Client: A tyrosine on one of the target's strands stands out, with both antibody chains leaning on it. The target is the HotDog ACOT-type domain of mouse mitochondrial acyl-coenzyme A thioesterase 9.

Target sequence: EDTKLKSLDICHPQERNVFNRIFGGFLMRKAYELAWATACSFGGSRPYVVTVDDIMFQKPVEVGSLLFLSSQVCFTQDNYIQVRVHSEVSSLDSREHMTTNVFHFTFMSEKEV

Starting antibody Fv: VH: QVQLQESGPGLVAPSQSLSITCTVSGFYVEYATINWVRQPPGKGLEWLGMIRMFGKTDYNSALKSRLSISKDNSKSQVFLKMNSLHTDDTARYYCARLRGIYMHYWGQGTTVTVSS VL: DIVLTQSPASLSASVGETVTITCRASGNVYKTLAWYQQKQGKSPQLLVYYASKLADGVPSRFSGSGSGTQYSLKINSLQPDDFGSYYCQHARLPSTFGGGTKLEIK

Structure prediction before any mutation:
Amino acid sequence: EDTKLKSLDICHPQERNVFNRIFGGFLMRKAYELAWATACSFGGSRPYVVTVDDIMFQKPVEVGSLLFLSSQVCFTQDNYIQVRVHSEVSSLDSREHMTTNVFHFTFMSEKEV
Amino acid sequence: QVQLQESGPGLVAPSQSLSITCTVSGFYVEYATINWVRQPPGKGLEWLGMIRMFGKTDYNSALKSRLSISKDNSKSQVFLKMNSLHTDDTARYYCARLRGIYMHYWGQGTTVTVSS
Amino acid sequence: DIVLTQSPASLSASVGETVTITCRASGNVYKTLAWYQQKQGKSPQLLVYYASKLADGVPSRFSGSGSGTQYSLKINSLQPDDFGSYYCQHARLPSTFGGGTKLEIK
């Protein structure tokens, strides 16, 4: 079933931003892209994002860390698809995984799901 | 804690433009979806439009030619502009944030009177 | 655009009674229907979303139902705190509200 997707990314230095949320924008872009692909595959048409909820950047992500993302459809009603994206960060030095964020995206699909 | 607060001019003359600011806290406005809703005195709620992630906007069909919604992410502010005001644009104006697809969080509203 | 027609426009009922407010859509809104309560002088508050799910903190005496073009909000065992105005709203684009129902307790 097309309800889950996963990705792995390296957090590069150029993804830093000025608000000391170093990769918040990077993390959000990657999470959105994965969620969109998941909703698109599940719904069979191109969705558009309505909201993203539960955004909380509680842990900074260090440059050079590995970013693991997994996305899963968690709710549907008619044309709306909610996708949960779970992020984990692993230091290349320690190889421990730590959860940093869970995001909930709401998409609208052209087709009923 | 999610908070939204509207601020506007109070009194505006007909044919002029209205600008209302929604100042938010407790969330990142750049990723939020903010709606505008108005309520004329003694009347019902009227959806005006919204601004979504990536700056995409959707508007009430009847008012679209006079409305503009924009935001400034660095100031945590969302703006409603309405041109060519009429006296029947007198209303309390609300901003509200979606969760899912519904307005879970509302500001207190600001009253705008359009009068000569 | 989809028009939502609420009925009745106003309603008087006694504490303890059960009332039902209806919302008819001019086209299918696919259960994107929500109900909001607005007490005098206050901002609207979400009561019911996705036609039938209660928002956090809403007493179970409220319930929503419906599909397609026909939706209703039921309030069992009216309390004094339930008076005010009730609005339906659909979340298809462009979104619209119903005309409202004023509930007066007596």
């Amino acid at each position: 079933e097309d309800t889950k997707l996963k990705s792995l990314d390296i957090c590069h230095p150029q993804e830093r931003n000025v608000f000391n949320r170093i990769f918040g924008g990077f993390l959000m872009r990657k999470a959105y892209e994965l969620a969109w692909a998941t909703a698109c595959s599940f719904g069979g048409s191109r969705p558009y994002v309505v909201t993203v909820d539960d955004i909380m950047f509680q842990k900074p992500v260090e440059v050079g860390s590995l970013l693991f993302l997994s996305s899963q459809v968690c709710f549907t009603q008619d044309n709306y698809i909610q996708v949960r994206v779970h992020s984990e960060v692993s230091s290349l030095d320690s190889r421990e995984h730590m959860t940093t964020n869970v995001f909930h995206f709401t998409f609208m699909s052209e087709k009923e799901v | 804690q999610v908070q939204l607060q509207e601020s506007g001019p109070g009194l505006v003359a007909p044919s002029q433009s209205l600008s209302i600011t929604c100042t938010v806290s407790g969330f990142y406005v750049e990723y939020a979806t903010i709606n505008w809703v108005r309520q004329p005195p003694g009347k019902g709620l009227e959806w005006l439009g919204m601004i979504r992630m990536f700056g995409k906007t959707d508007y009430n069909s009847a008012l679209k030619s006079r409305l503009s919604i924009s935001k400034d992410n660095s100031k945590s502010q969302v703006f409603l502009k309405m041109n060519s005001l009429h006296t029947d644009d007198t209303a309390r104006y609300y901003c509200a944030r979606l969760r899912g697809i519904y307005m879970h969080y509302w500001g207190q509203g600001t009253t705008v009177t359009v009068s000569s | 655009d989809i028009v939502l027609t609420q009925s009745p426009a106003s309603l008087s009922a006694s504490v303890g009674e059960t009332v039902t407010i209806t919302c008819r859509a001019s086209g299918n809104v696919y259960k994107t229907l929500a109900w909001y309560q607005q007490k005098q002088g206050k901002s609207p508050q979400l009561l019911v979303y996705y036609a039938s799910k209660l928002a956090d903190g809403v007493p179970s005496r409220f319930s929503g139902s419906g599909s397609g073009t026909q939706y209703s909000l039921k309030i069992n065992s009216l309390q004094p705190d339930d008076f005010g105005s009730y609005y339906c709203q659909h979340a298809r684009l462009p979104s619209t509200f119903g005309g409202g129902t004023k509930l007066e307790i007596k």

Consultant: That is Tyr80. Numbering runs sequentially along each chain; binder residues are marked heavy or light, and the rest are the target's. Every structure and binding verdict here comes from computation, not experiment.

Client: The first trial is heavy Ile101Phe with light Tyr30Lys. The isoleucine rests on Val50 and Tyr80, the tyrosine on Asp78 and Glu112. What happens?

Consultant: It is a far poorer predicted binder, with no reliable placement on the target. Phenylalanine may be too bulky there, though either swap could be responsible.

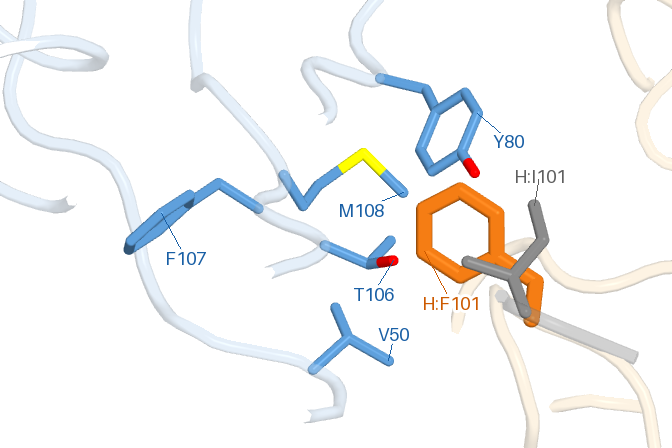
Heavy Ile101Phe near Val50 and Tyr80, with the old side chain gray, the new one orange and target residues blue. Each close-up shows one of several predicted models, with close polar atoms joined by dashes; some don't hold up in repeat predictions, and the text doesn't count them.

Client: What about heavy Leu98Asn/Arg99Tyr? The leucine touches Thr51, and the arginine forms a salt bridge with Asp54.

Consultant: A large predicted loss, with no dependable pose. Giving up a nonpolar contact and a charge pair together may cost too much.

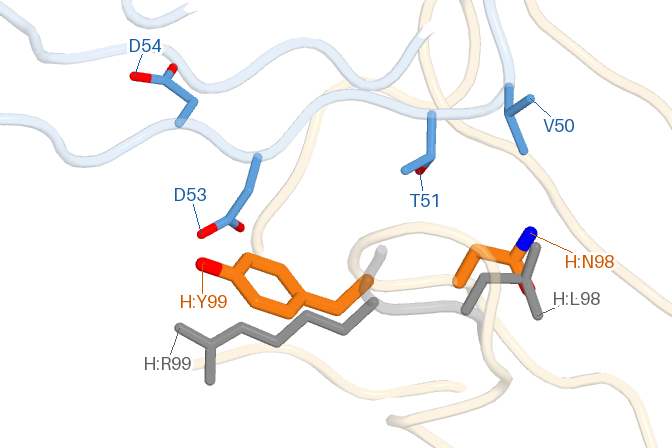
Heavy Leu98Asn/Arg99Tyr near Thr51, Asp53 and Asp54.

Client: And heavy Met53Trp with light Leu93Trp, where the old residues meet Met28 and Tyr48 respectively?

Consultant: It scores far below the parent sequence, and its position is uncertain. One or both large, rigid rings may not fit.

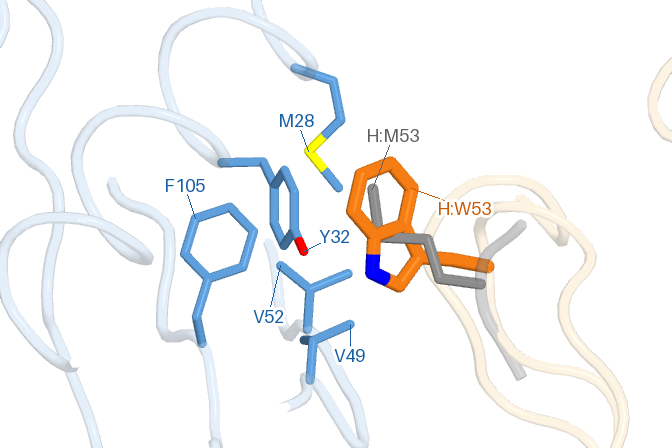
Heavy Met53Trp near Met28, Tyr32 and Val49.

Client: Suppose heavy Arg99Tyr and light Tyr30Lys come together, replacing the partners of Asp54 and of Asp78 and Glu112.

Consultant: That underperforms in silico. Heavy Tyr99 lies against Asp53, while light Lys30 touches Asp78 and pairs with Glu112. Packing on Val50, Tyr80 and Tyr48 is lost elsewhere, and the new salt bridge apparently cannot offset the combined changes.

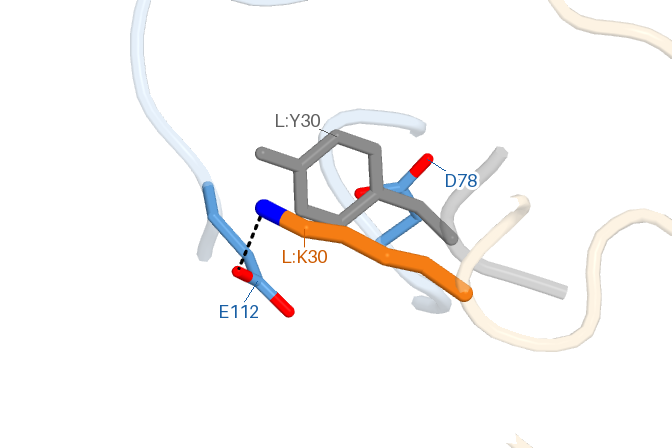
Light Tyr30Lys beside Asp78 and Glu112.

Client: How about heavy Arg99Lys with light Leu93Ile, at the Asp54 salt bridge and the Tyr48 contact?

Consultant: A predicted gain, so this becomes the parent sequence. Heavy Lys99 only grazes Asp53, and light Ile93 settles against Met108. Light Arg92 gains a salt bridge with Asp78, and light Tyr30 a backbone hydrogen bond with Gln77. These may outweigh some lost packing on Val50 and Tyr80; the Asp54 bridge looks dispensable.

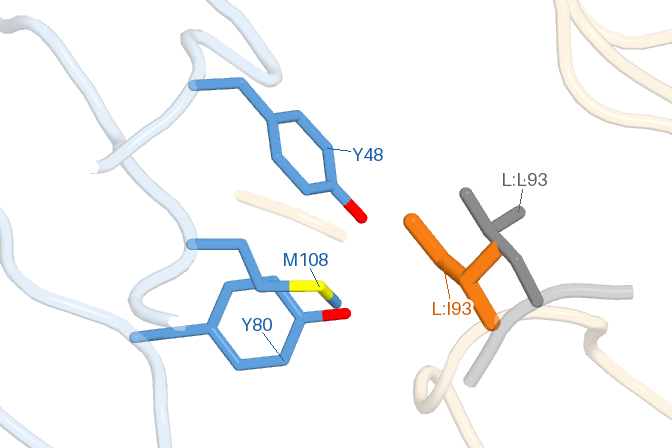
Light Leu93Ile among Tyr48, Tyr80 and Met108.

Client: Now heavy Phe54Val/Ile101Met. The phenylalanine covers Tyr32 and Val49, and the isoleucine touches Tyr80.

Consultant: It scores far below the parent sequence, without a trustworthy pose. Valine probably cannot cover what the ring does, and methionine lacks isoleucine's compact, branched shape.

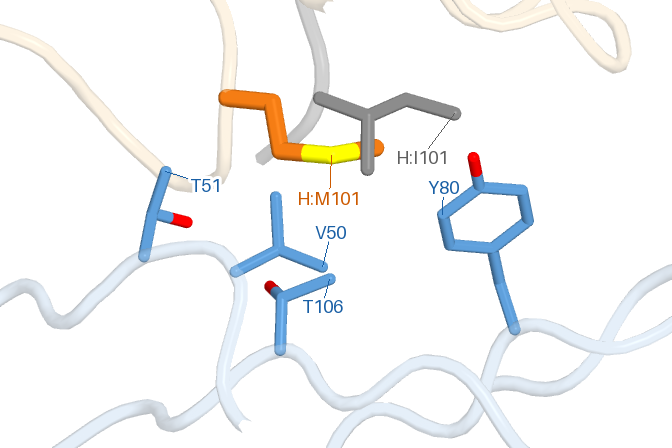
Heavy Ile101Met near Val50, Thr51 and Tyr80.

Client: What of heavy Arg52Met/Lys56Arg with light Tyr30His? Heavy Arg52 touches Tyr48 and Val50 and hydrogen-bonds to Val49's backbone; heavy Lys56 has no stable partner. Light Tyr30 contacts Gln77, Asp78 and Glu112.

Consultant: This is a better predicted binder, and all three swaps carry forward. Heavy Met52 keeps the packing without the hydrogen bond, heavy Arg56 reaches Tyr48, and light His30 retains Asp78. Light Thr32 gains a hydrogen bond to Gln77, while heavy Tyr28 leaves Ile55. Fuller coverage of Tyr48 may help, but no swap is tested alone.

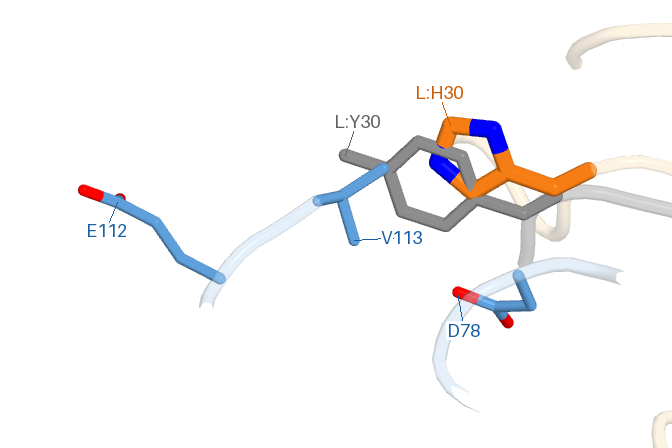
Light Tyr30His near Asp78 and Glu112.

Client: Take heavy Tyr28Ser/Arg56Lys/Leu98Ile, whose old residues touch Phe57, Tyr48 and Thr51 respectively.

Consultant: The predicted loss is large. Heavy Lys56 and Ile98 keep their partners, but heavy Ser28 finds none. Heavy Met53 leaves Met28, and heavy Gly100 loses its backbone bond to Thr51. Uncovering Phe57 and loosening that strand contact plausibly both hurt.

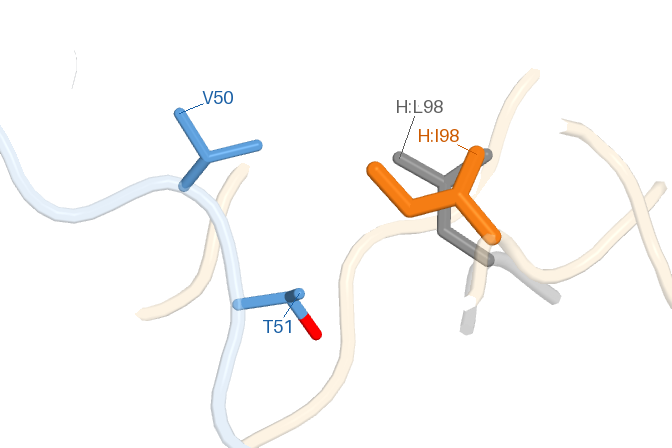
Heavy Leu98Ile beside Val50 and Thr51.

Client: And heavy Gly100Ser with light Lys53Arg? The glycine's backbone hydrogen-bonds to Thr51 and Asp53; the lysine has no regular contact.

Consultant: It scores about level, so the parent sequence stays. Heavy Ser100 keeps both bonds, presumably because they need only the main chain. Light Arg53 reaches Phe75 without evident benefit.

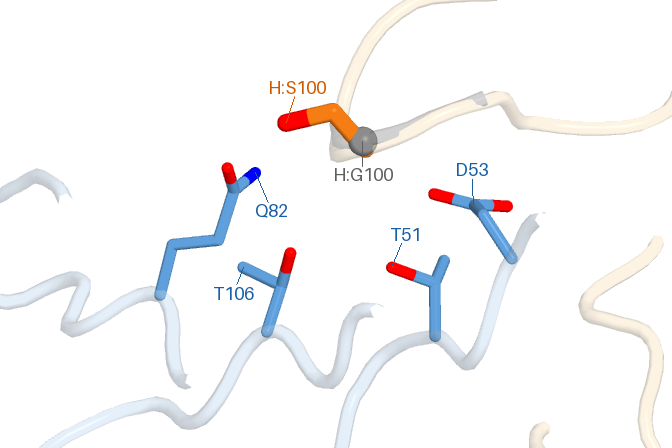
Heavy Gly100Ser near Thr51 and Asp53.

Client: Next is heavy Tyr102Pro with light Val29Met. The tyrosine hydrogen-bonds to Gln77, and the valine just brushes Asp78.

Consultant: It underperforms badly in silico. Heavy Pro102 has no lasting contact, and light Met29 still only brushes Asp78. Contacts to Met28, Thr51 and Gln77 vanish elsewhere, suggesting that proline's constrained backbone may distort the loop.

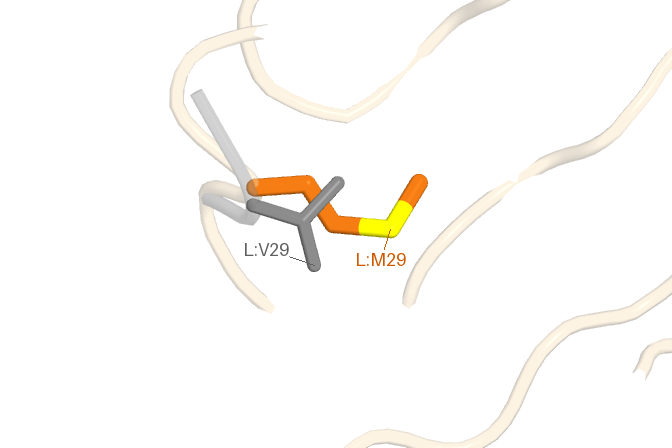
Light Val29Met, with no target residue near enough to draw.

Client: What about heavy Gly100Ala/Tyr102Trp with light Tyr50Asn? Those heavy residues bond to Thr51 and Asp53, and to Gln77; the light tyrosine lies on Phe75 and Gln77.

Consultant: Predicted binding is essentially unchanged, and nothing is kept. Heavy Ala100 preserves the backbone bonds. Heavy Trp102 loses Gln77, but light Asn50 hydrogen-bonds to it, perhaps compensating.

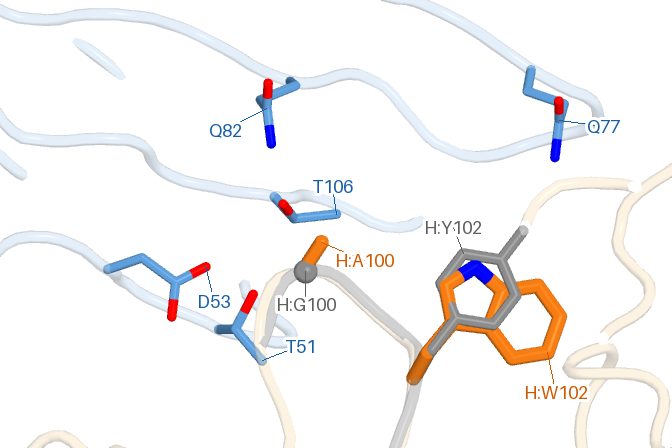
Heavy Gly100Ala/Tyr102Trp near Thr51, Asp53 and Gln77.

Client: Then heavy Tyr28Phe with light Thr32Asp, changing a Phe57 contact and a hydrogen bond to Gln77?

Consultant: A much poorer predicted binder. Heavy Phe28 drifts off Phe57, and light Asp32 sits close to Asp78, where like charges probably repel. Light Ala91 also loses its backbone bond to Tyr80, and new contacts elsewhere do not rescue the design.

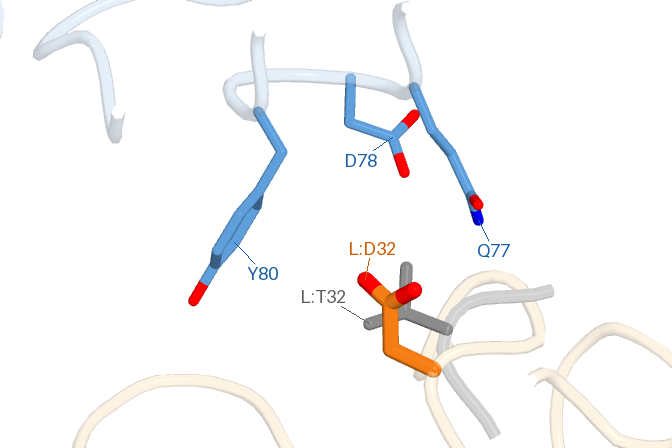
Light Thr32Asp near Gln77, Asp78 and Tyr80.

Client: Consider heavy Met53Arg with light His30Tyr/Thr32Gln. The methionine touches Met28 and Val49, the histidine Asp78, and the threonine bonds to Gln77.

Consultant: This scores far below the parent sequence, with no convincing pose. Burying a charge against nonpolar Met28 and Val49 is one possible cause.

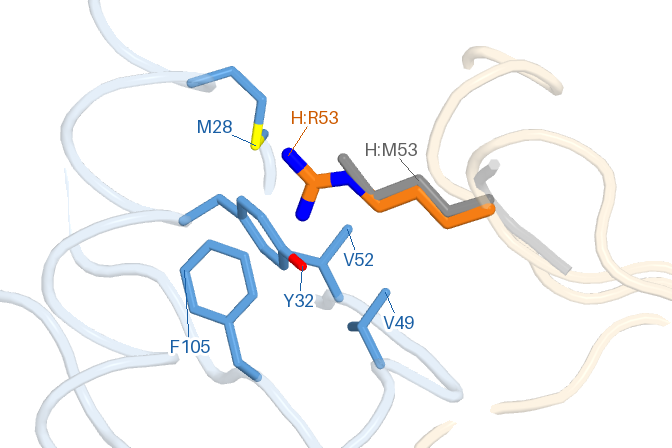
Heavy Met53Arg near Met28 and Val49, overlaid on the parent sequence's pose.

Client: How does heavy Tyr28Trp with light Ala91Pro fare? The tyrosine rests on Phe57, and the alanine's backbone bonds to Tyr80.

Consultant: Roughly a tie in silico, leaving the parent sequence in place. Both contacts survive: tryptophan still offers a ring, and proline a backbone carbonyl. Gains at Met108, Val52 and Tyr48 may balance losses at Met28 and Asp78.

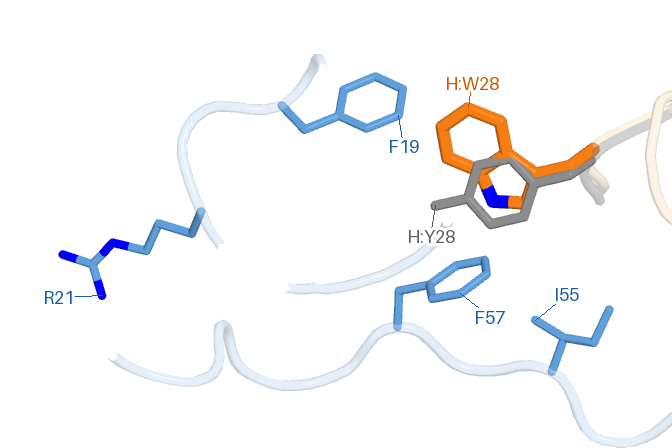
Heavy Tyr28Trp near Ile55 and Phe57.

Client: And heavy Met53Ile/Arg56Phe/Ile101Phe? The old residues touch Met28 and Val49, Tyr48, and Tyr80 respectively.

Consultant: A large predicted loss, with no credible placement. Heavy Phe101 again accompanies a collapse, which suggests a poor fit without isolating it.

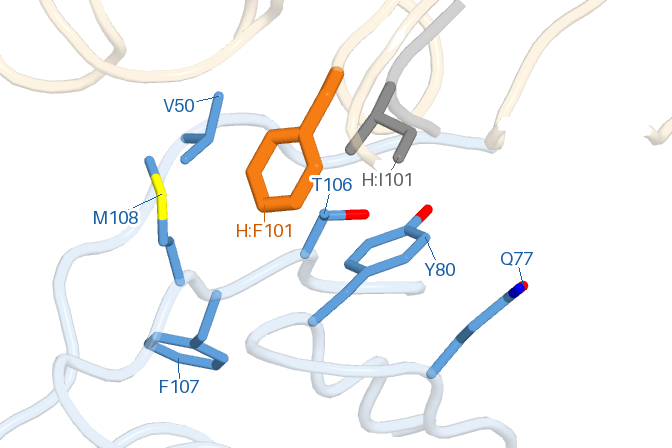
Heavy Ile101Phe near Val50, Tyr80 and Thr106.

Client: What about heavy Asp58Ser/Leu98Trp with light Ala91Gly? The aspartate skims Tyr48, the leucine touches Thr51, and the alanine's backbone bonds to Tyr80.

Consultant: It is a poorer predicted binder. Heavy Ser58 has no stable partner, heavy Trp98 shifts to Val50, and light Gly91 keeps its bond. Light-chain contacts with Gln77 and Asp78 weaken, perhaps because the larger ring nudges the binder aside.

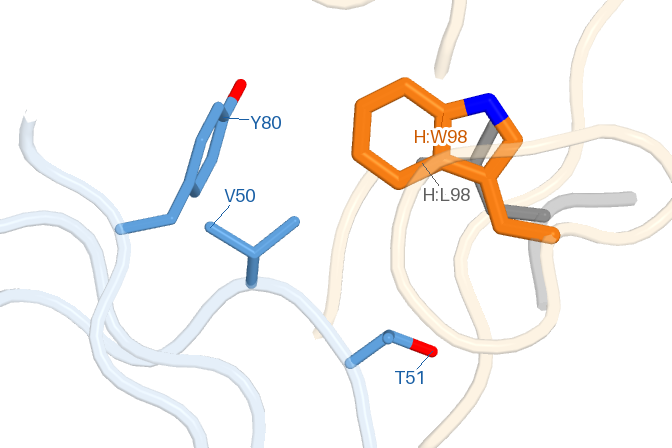
Heavy Leu98Trp near Val50, Thr51 and Tyr80.

Client: Take heavy Tyr31Phe/Ile101Ser. The tyrosine spans Met28 and Ile55, and the isoleucine leans on Tyr80.

Consultant: That falls far below the parent sequence in silico. Heavy Phe31 retains only Met28, and heavy Ser101 leaves Tyr80, scarcely reaching Thr106. Contacts also rearrange around Gln77. Serine is probably too small and polar to replace the isoleucine's packing.

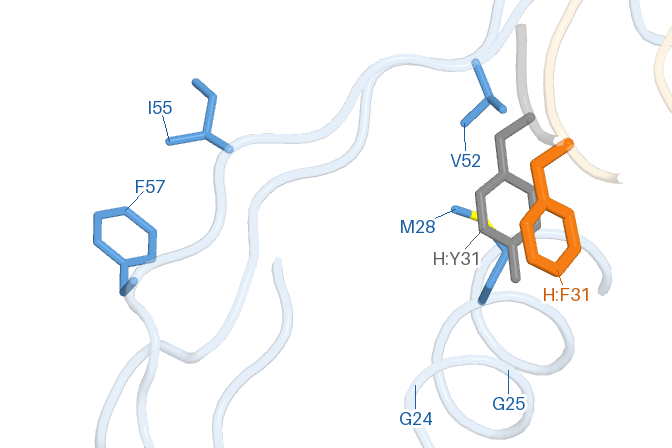
Heavy Tyr31Phe near Met28, Ile55 and Phe57.

Client: And heavy Thr33Tyr/Arg56Lys? The threonine hydrogen-bonds to Val50's backbone, and the arginine lies on Tyr48.

Consultant: It underperforms by a wide margin in silico, with no reliable pose. Tyrosine likely cannot fit where a short side chain reaches the strand, though heavy Lys56 appears in an earlier large loss too.

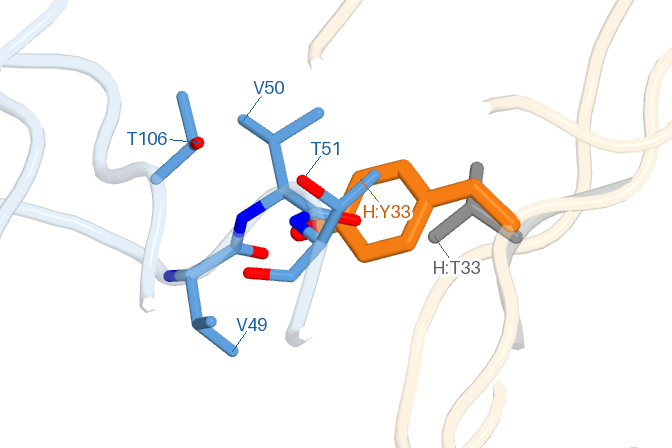
Heavy Thr33Tyr near Val50 and Thr51, overlaid on the parent sequence's pose.

Client: Which design is best overall?

Consultant: The one carrying heavy Arg52Met/Lys56Arg/Arg99Lys and light Tyr30His/Leu93Ile. It is a far better predicted binder than the start, though its modelled interface is only moderately certain.

Its sequence: VH: QVQLQESGPGLVAPSQSLSITCTVSGFYVEYATINWVRQPPGKGLEWLGMIMMFGRTDYNSALKSRLSISKDNSKSQVFLKMNSLHTDDTARYYCARLKGIYMHYWGQGTTVTVSS VL: DIVLTQSPASLSASVGETVTITCRASGNVHKTLAWYQQKQGKSPQLLVYYASKLADGVPSRFSGSGSGTQYSLKINSLQPDDFGSYYCQHARIPSTFGGGTKLEIK

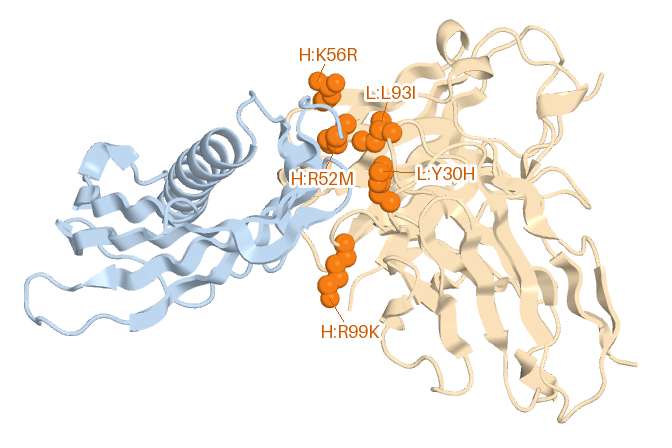
The whole final complex, target pale blue and binder pale orange, with changed side chains as orange spheres.

Client: So what does this target want?

Consultant: The predictions favor nonpolar packing around hydrogen bonds to the Tyr48 to Asp53 strand. They keep heavy Thr33 at Val50's backbone, heavy Leu98 on Thr51, a small residue at heavy 100, and heavy Arg97 paired with Asp53. Heavy Met52 and Arg56 cover Tyr48, heavy Ile101 meets Tyr80, and light Ile93 meets Met108.

Toward the helices, they favor flexible heavy Met53 and aromatic heavy Tyr31 and Phe54 around Met28 and Tyr32, with tyrosine or tryptophan at heavy 28 for Phe57. Gln77 suits hydrogen-bonding partners such as light Thr32, and Asp78 the positive charge of light Arg92.

They disfavor acid near Asp78, bulky rings at heavy 33, 53, 98 or 101, shrinking heavy 54 or 101, and proline at heavy 102. Since the swaps all come in groups, each of these preferences remains an inference.